Biochemist: This site on the redox-sensing transcriptional repressor Rex mixes acidic side chains with hydrophobic ones. How does a binder cover the greasy parts without stranding charges away from water?

The target sequence is: MTKKYSAREISGRIISRLTLYLSILKDLERIKPEVNSVELSKKMNTTAVQVRKDLSTFGEFGVRGKGYNISALIKEIESILGIDKENEVILLGYGNVGTMIARNTDVLGKGFKVTAIFDIDPNKIGQEIPNLDIKVSDANECINYIKENKVHTVILAINSEFAQTVADELIEAGIQAILNMTDYKLELNTNTAVVNADISAKLKELNFWRINPELRGGINFD

The starting minibinder is: MTEEERRDLRRALALYRRAARNGKPPEERRELFRHLRENGISVANLRHAYVNGEDALAAFLAR

Co-folded model of the target and the binder:
Amino acid sequence: MTKKYSAREISGRIISRLTLYLSILKDLERIKPEVNSVELSKKMNTTAVQVRKDLSTFGEFGVRGKGYNISALIKEIESILGIDKENEVILLGYGNVGTMIARNTDVLGKGFKVTAIFDIDPNKIGQEIPNLDIKVSDANECINYIKENKVHTVILAINSEFAQTVADELIEAGIQAILNMTDYKLELNTNTAVVNADISAKLKELNFWRINPELRGGINFD
Amino acid sequence: MTEEERRDLRRALALYRRAARNGKPPEERRELFRHLRENGISVANLRHAYVNGEDALAAFLAR
């Protein structure tokens, strides 16, 4: 099986579930070598059929009657997500959200390295980042940095007011992927991947499920 | 900052504010970027001037 998949074969929902599988499998790896689809589905709050369907999309991992080798499955999922190698990321915005990320880059998980951090605030420019061995750079340097270092991915953690204008500039400079930490809904083109990590949007979504308890059954809250 | 540079910056701010009032439609965003490119104004400096004011940007650039 090749390591590449067509975007037409893959939905965003199955990719989101892969990240959850990975988290659960890493916990299970500490205590056992194998897991079956029934146990995994319970931890995923889904069905064993869904687990088998998801995993079969990416390869033949199970042995009849034995389940899945956890370590092998982890390695395959990491390869599918491209986190078996280090991916360089820049952080734009050293406000409250940006500072949290910069000072706690372990929250990004395996496979990512923050290589530069930018802000417009003169009081922040030049600040040292604990444990990263880098300093906050002037935002005026960002576009040249992207072009010179062929950066593909940005964590966008600036004030929402300018999120679209800055995203437009980043896309023109060659950025292919944006993790949008703002609450502004970016207007996309088909060649730039955007994932939204908006707390407000997630809380609104959660509130829908709170006030509609009859609809919760059978829903995977991922 | 020269008087001409301040005038170009004020126009960029006006273009940005108009686009923002209208929901940031693509045509108005493109017009803003065209003005920025033609006059050598970075998005970072536009943001700085918008948030902190022209005088604060001028002081920052003089450092």
């Amino acid at each position: 099986m090749t390591k590449k998949y067509s975007a037409r074969e893959i939905s965003g929902r199955i990719i989101s579930r892969l990240t959850l599988y990975l988290s659960i499998l890493k916990d299970l790896e500490r205590i056992k070598p194998e897991v079956n689809s029934v146990e995994l589905s319970k931890k995923m709050n889904t069905t064993a059929v869904q687990v088998r369907k998801d995993l079969s999309t990416f390869g033949e991992f199970g042995v009849r009657g034995k389940g899945y080798n956890i370590s092998a499955l982890i390695k395959e999922i990491e390869s599918i997500l491209g986190i078996d190698k280090e991916n360089e990321v820049i952080l734009l915005g050293y406000g409250n959200v940006g500072t949290m990320i910069a000072r706690n880059t372990d929250v990004l998980g395996k496979g990512f390295k923050v290589t530069a951090i930018f802000d417009i605030d003169p009081n922040k420019i030049g600040q040292e980042i604990p444990n990263l061995d880098i300093k906050v750079s002037d935002a005026n340097e960002c576009i040249n940095y992207i072009k010179e270092n062929k950066v593909h991915t940005v964590i966008l953690a600036i004030n929402s007011e300018f999120a679209q204008t800055v995203a437009d500039e980043l896309i023109e400079a060659g950025i292919q992927a944006i993790l949008n930490m703002t609450d502004y809904k970016l207007e996309l083109n088909t060649n730039t991947a955007v994932v939204n990590a908006d707390i407000s949007a997630k809380l609104k979504e959660l509130n829908f499920w709170r006030i509609n308890p009859e609809l919760r059954g059978g829903i995977n809250f991922d | 900052m020269t008087e001409e540079e301040r005038r170009d910056l004020r126009r960029a701010l006006a273009l940005y504010r108009r686009a923002a009032r209208n929901g940031k439609p693509p045509e108005e965003r493109r017009e803003l970027f065209r003005h920025l490119r033609e006059n050598g104004i970075s998005v970072a400096n536009l943001r700085h001037a918008y948030v902190n004011g022209e005088d604060a940007l001028a002081a920052f650039l003089a450092r």

Structural biologist: We can compare mutations in the binder, judging each trial against the current lead, the best design so far. None of these binders has been made or assayed, so structures and outcomes alike are predictions.

Biochemist: What comes of Pro26 to Val with Tyr50 to Asn?

Structural biologist: The pair ranks far worse. Pro26, in helix 2, only grazes target Glu187, while Tyr50, in helix 3, lies against target Glu161 and Phe162. The variant cannot be placed reliably, and neither mutation can be blamed alone.

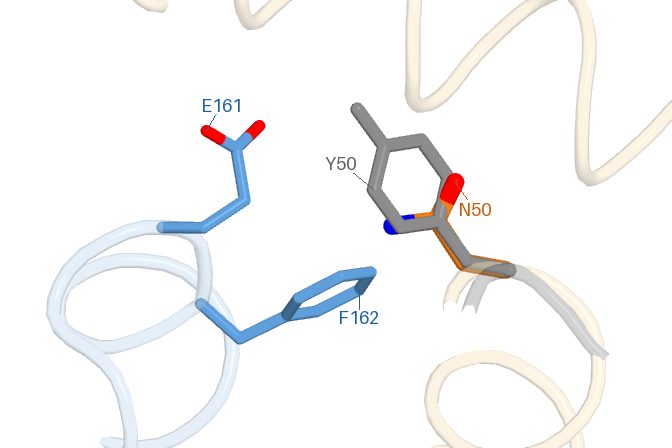
Tyr50 to Asn is overlaid on the earlier pose near target Glu161 and Phe162, with the old side chain gray, the new orange and target residues blue. In every panel, a dashed line is a polar contact in that particular model; the discussion ignores those that don't recur across predictions.

Biochemist: And Tyr50 to Ile?

Structural biologist: That ranks far better and becomes the current lead. Isoleucine gives up target Glu161 but keeps Phe162, which binder Val51 now also touches. A compact hydrophobic side chain probably lets the helix settle more snugly against that ring.

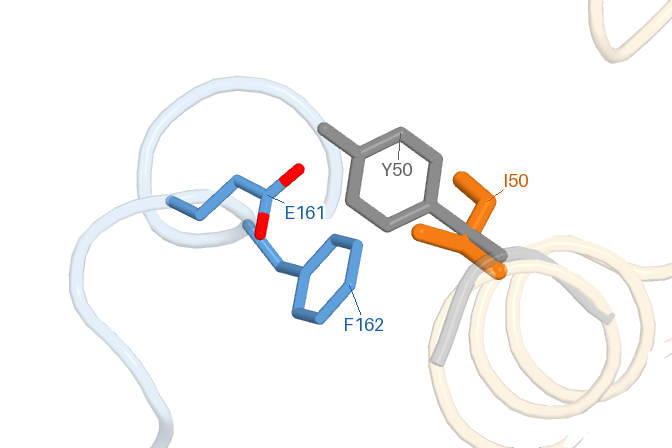
Tyr50 to Ile is shown beside target Glu161 and Phe162.

Biochemist: What about Ser42 to His?

Structural biologist: It is expected to hurt greatly. This loop serine hydrogen-bonds to target Asn140, and with histidine no dependable complex emerges. The ring may be too bulky to replace a small hydroxyl.

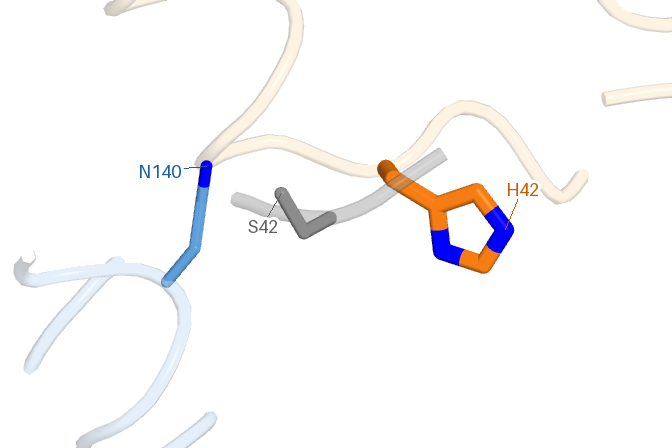
Ser42 to His is shown beside target Asn140.

Biochemist: How does Arg47 to Val fare?

Structural biologist: It ranks worse. From helix 3, arginine stretches across target Ile120, Ile158, Phe162 and Val166, whereas valine reaches only Ile120 and Phe162. Arginine's long carbon chain seems to serve as a hydrophobic surface here.

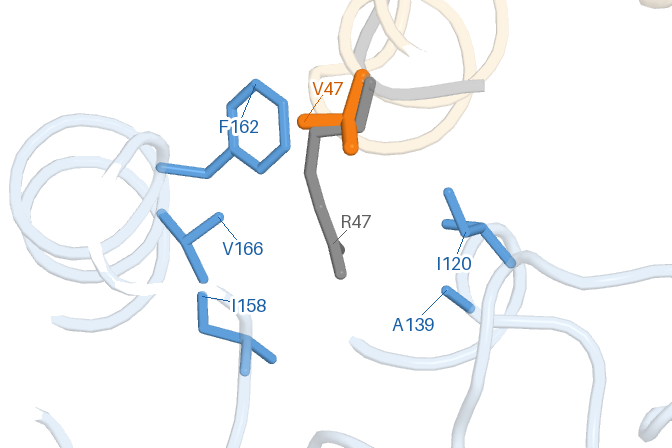
Arg47 to Val appears among target Ile120, Ile158, Phe162 and Val166.

Biochemist: And next door, His48 to Val?

Structural biologist: By the model, that variant is much less likely to bind. Histidine rests against target Pro122, and valine leaves the binder's placement uncertain. A flat ring may cover proline better than a short branched group.

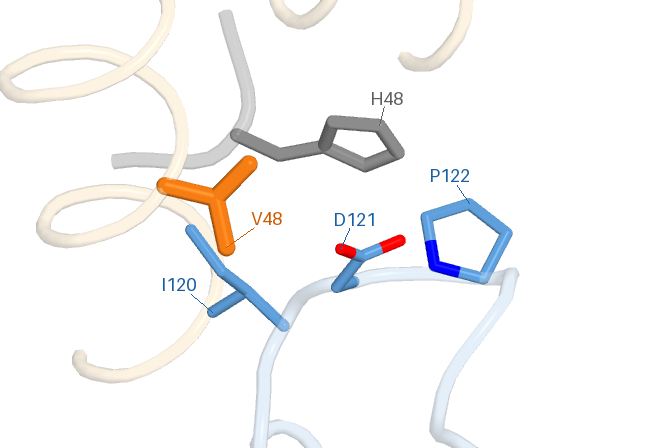
His48 to Val is overlaid on the earlier pose near target Ile120, Asp121 and Pro122.

Biochemist: What about Tyr16 to Phe with Lys24 to His?

Structural biologist: Together they are expected to enhance affinity, and both join the current lead. Each old side chain hydrogen-bonds to the backbone of target Glu161, and both bonds go. Phe16, in helix 1, stays against target Phe162, while His24, in a loop, keeps target Tyr184 and adds Gln164. The credit cannot be divided between them.

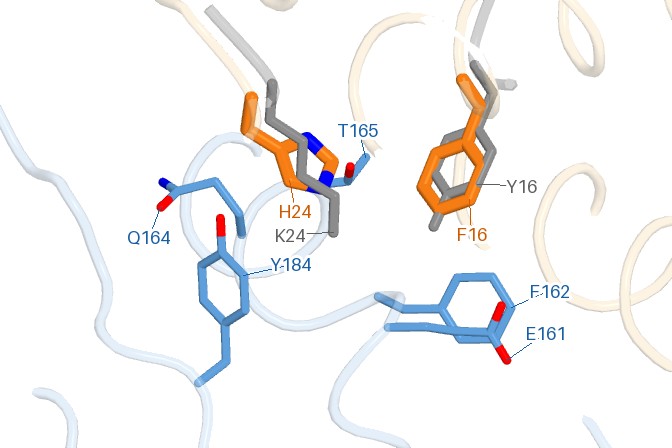
Tyr16 to Phe and Lys24 to His appear with target Glu161, Phe162, Gln164 and Tyr184.

Biochemist: Phe16 to Lys with Arg29 to Tyr?

Structural biologist: This ranks far worse. Phe16 covers target Phe162, while Arg29, in helix 2, touches target Gln164, forms a salt bridge with Asp168 and hydrogen-bonds to the Glu187 backbone. The variant has no trustworthy pose, and losing either the ring or that charge pair could be responsible.

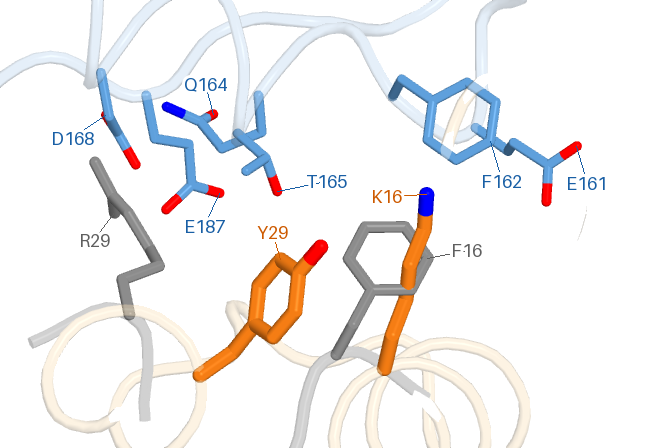
Phe16 to Lys and Arg29 to Tyr are overlaid on the earlier pose near target Phe162, Asp168 and Glu187.

Biochemist: What does Arg47 to His do?

Structural biologist: It is expected to reduce affinity. Histidine keeps target Phe162 and picks up Thr165, but loses Ile120 and Val166, again suggesting that reach matters.

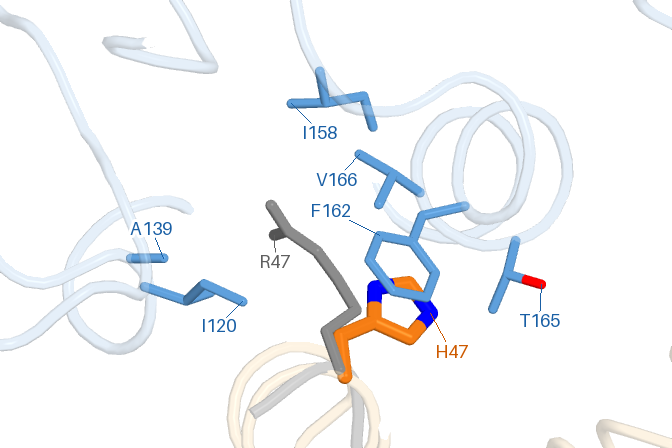
Arg47 to His appears among target Ile120, Phe162, Thr165 and Val166.

Biochemist: And Ala44 to Met?

Structural biologist: It ranks far worse. This helix 3 position still meets target Ala139 and Asn140, and its backbone gains a hydrogen bond to Glu169. However, binder Ser42, Arg47 and His48 lose their respective contacts with target Asn140, Val166 and Pro122. The added bulk probably shifts the helix.

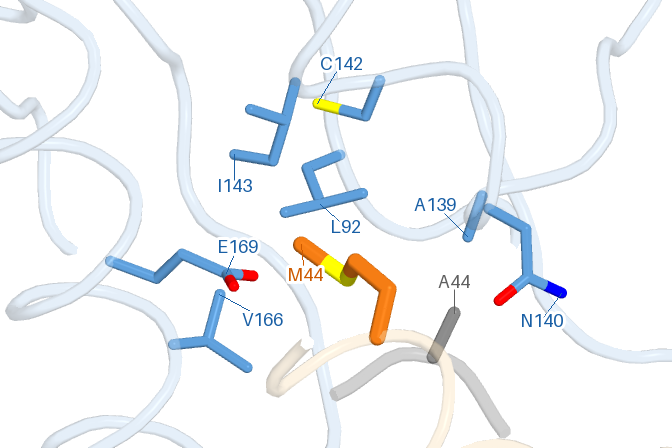
Ala44 to Met is shown with target Ala139, Asn140 and Glu169.

Biochemist: How about Arg29 to Ala?

Structural biologist: A large drop in affinity is expected. Alanine still touches target Gln164, but the Asp168 salt bridge and Glu187 backbone bond disappear. A methyl group can supply neither, which likely explains the cost.

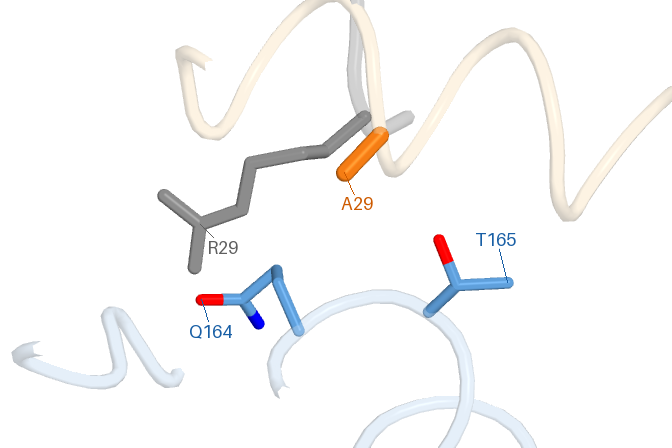
Arg29 to Ala appears near target Gln164 and Thr165, with the old binder overlaid on the new pose.

Biochemist: Asn45 to Ser together with Ile50 to Trp?

Structural biologist: That combination ranks worse. In helix 3, serine preserves asparagine's hydrogen bond to target Asn140. Tryptophan keeps target Phe162 and hydrogen-bonds to Glu161, but binder Val51 leaves Phe162 and binder Arg47 leaves target Val166. Despite gains elsewhere, the large ring may crowd its neighbours, though this trial does not isolate it.

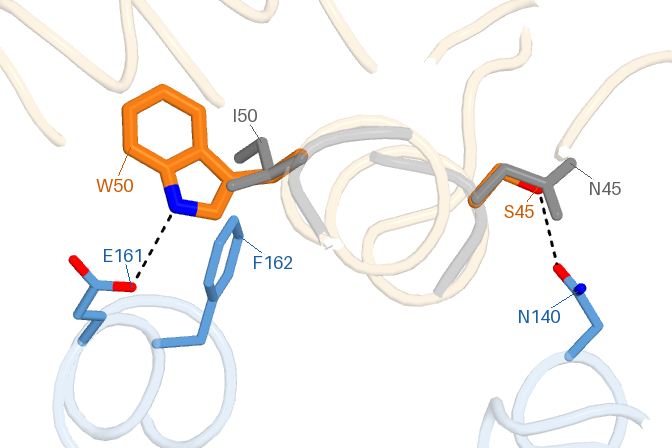
Asn45 to Ser and Ile50 to Trp appear with target Asn140, Glu161 and Phe162.

Biochemist: What happens with Val43 to Tyr?

Structural biologist: Binding becomes much less likely, by the model. Valine, early in helix 3, nestles against target Thr165 and Glu169. Tyrosine yields no convincing arrangement, perhaps for lack of room.

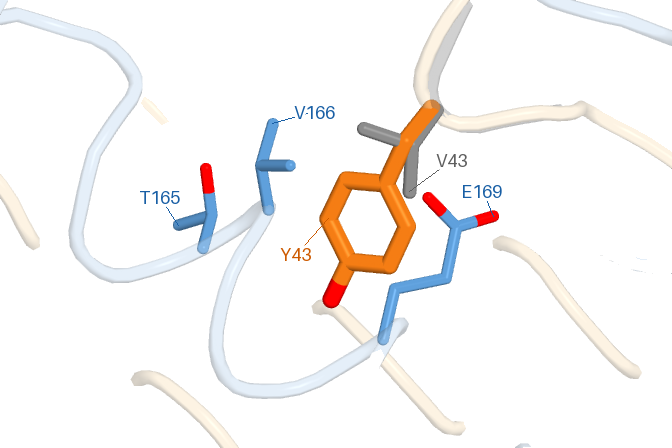
Val43 to Tyr is shown beside target Thr165, Val166 and Glu169.

Biochemist: And Arg29 to Leu?

Structural biologist: It is expected to hurt badly. Leucine cannot reproduce arginine's polar bonds to target Asp168 and Glu187, and the binder finds no clear position. Hydrophobic bulk appears to be a poor substitute at this acidic patch.

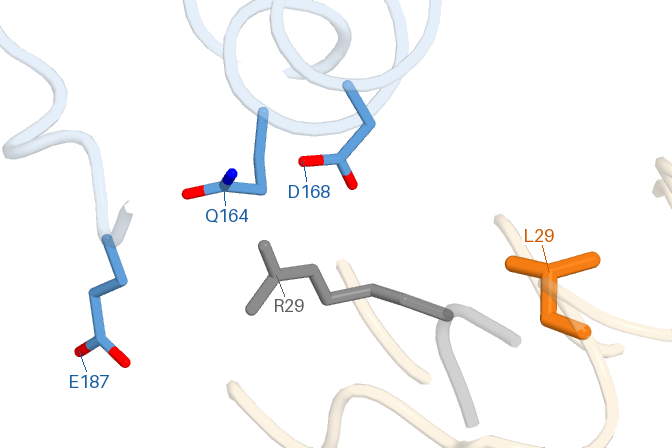
Arg29 to Leu is overlaid on the earlier pose near target Gln164, Asp168 and Glu187.

Biochemist: What about reversing a charge, with Arg47 to Glu?

Structural biologist: That ranks worse. Glutamate retains target Ile120 and Phe162 but, like valine and histidine, misses Val166, although binder Val43 now touches it. All three replacements sacrifice both length and positive charge, so either could matter.

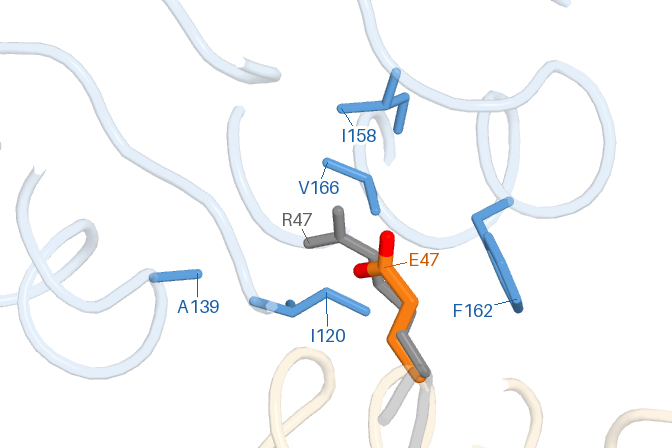
Arg47 to Glu appears among target Ile120, Phe162 and Val166.

Biochemist: Ile50 to Arg?

Structural biologist: It is expected to reduce affinity sharply. Isoleucine sits against target Phe162, whereas the arginine variant cannot be positioned with confidence. A long, charged side chain probably suits that spot poorly.

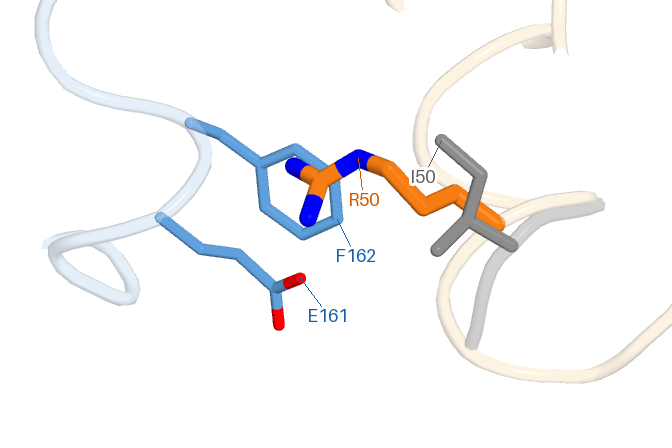
Ile50 to Arg is overlaid on the earlier pose near target Glu161 and Phe162.

Biochemist: How does Asn52 to Phe do?

Structural biologist: It ranks better and is carried into the current lead. Asparagine, in helix 3, has no lasting target contact, while phenylalanine lies against target Ile120 and Asp121. Binder His48 also gains a hydrogen bond to the Ile120 backbone. The ring plausibly extends the interface over this target loop.

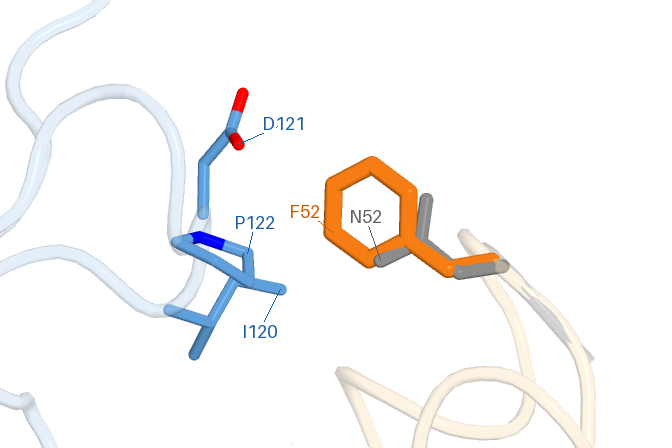
Asn52 to Phe is shown beside target Ile120, Asp121 and Pro122.

Biochemist: And Phe16 to Tyr with Arg29 to Thr?

Structural biologist: The pair ranks far worse. Tyrosine keeps target Phe162 and restores the Glu161 backbone bond. Threonine merely touches target Asp168, where arginine in the current lead forms salt bridges with both Asp168 and Glu187. The single mutations at position 29 suggest that losing arginine is costly here too, though tyrosine may contribute.

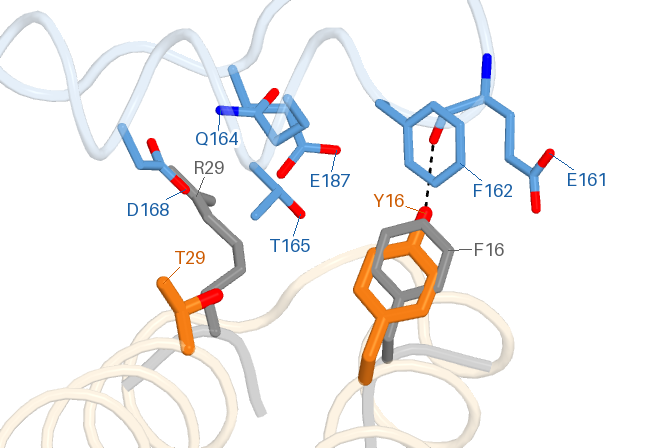
Phe16 to Tyr and Arg29 to Thr appear with target Glu161, Phe162, Asp168 and Glu187.

Biochemist: Which design is best overall?

Structural biologist: The one carrying Tyr16 to Phe, Lys24 to His, Tyr50 to Ile and Asn52 to Phe. It ranks far better than the start, and its interface is confidently predicted.

Its sequence is: MTEEERRDLRRALALFRRAARNGHPPEERRELFRHLRENGISVANLRHAIVFGEDALAAFLAR

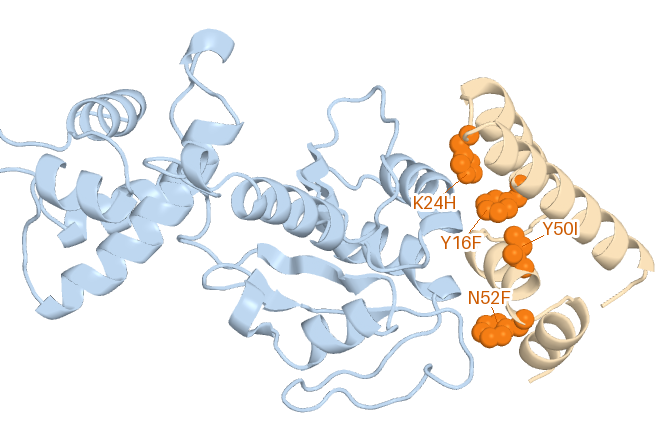
The whole final complex shows the target in pale blue and the binder in pale orange, with side chains that differ from the start as orange spheres.

Biochemist: So what does this target want from a binder?

Structural biologist: The predictions favor hydrophobic cover around target Phe162 and Ile120, supplied by binder Phe16, compact Ile50, Val51, aromatic Phe52 and the long chain of Arg47. They also favor binder His48 against target Pro122, and a positively charged Arg29 facing target Asp168 and Glu187. Binder Ser42, Val43 and Ala44 do best kept small, close to target Asn140 and Thr165. The changes to avoid are adding bulk at those three positions, replacing either interface arginine, trading the ring at 48 for valine, and putting a long, charged side chain at 50.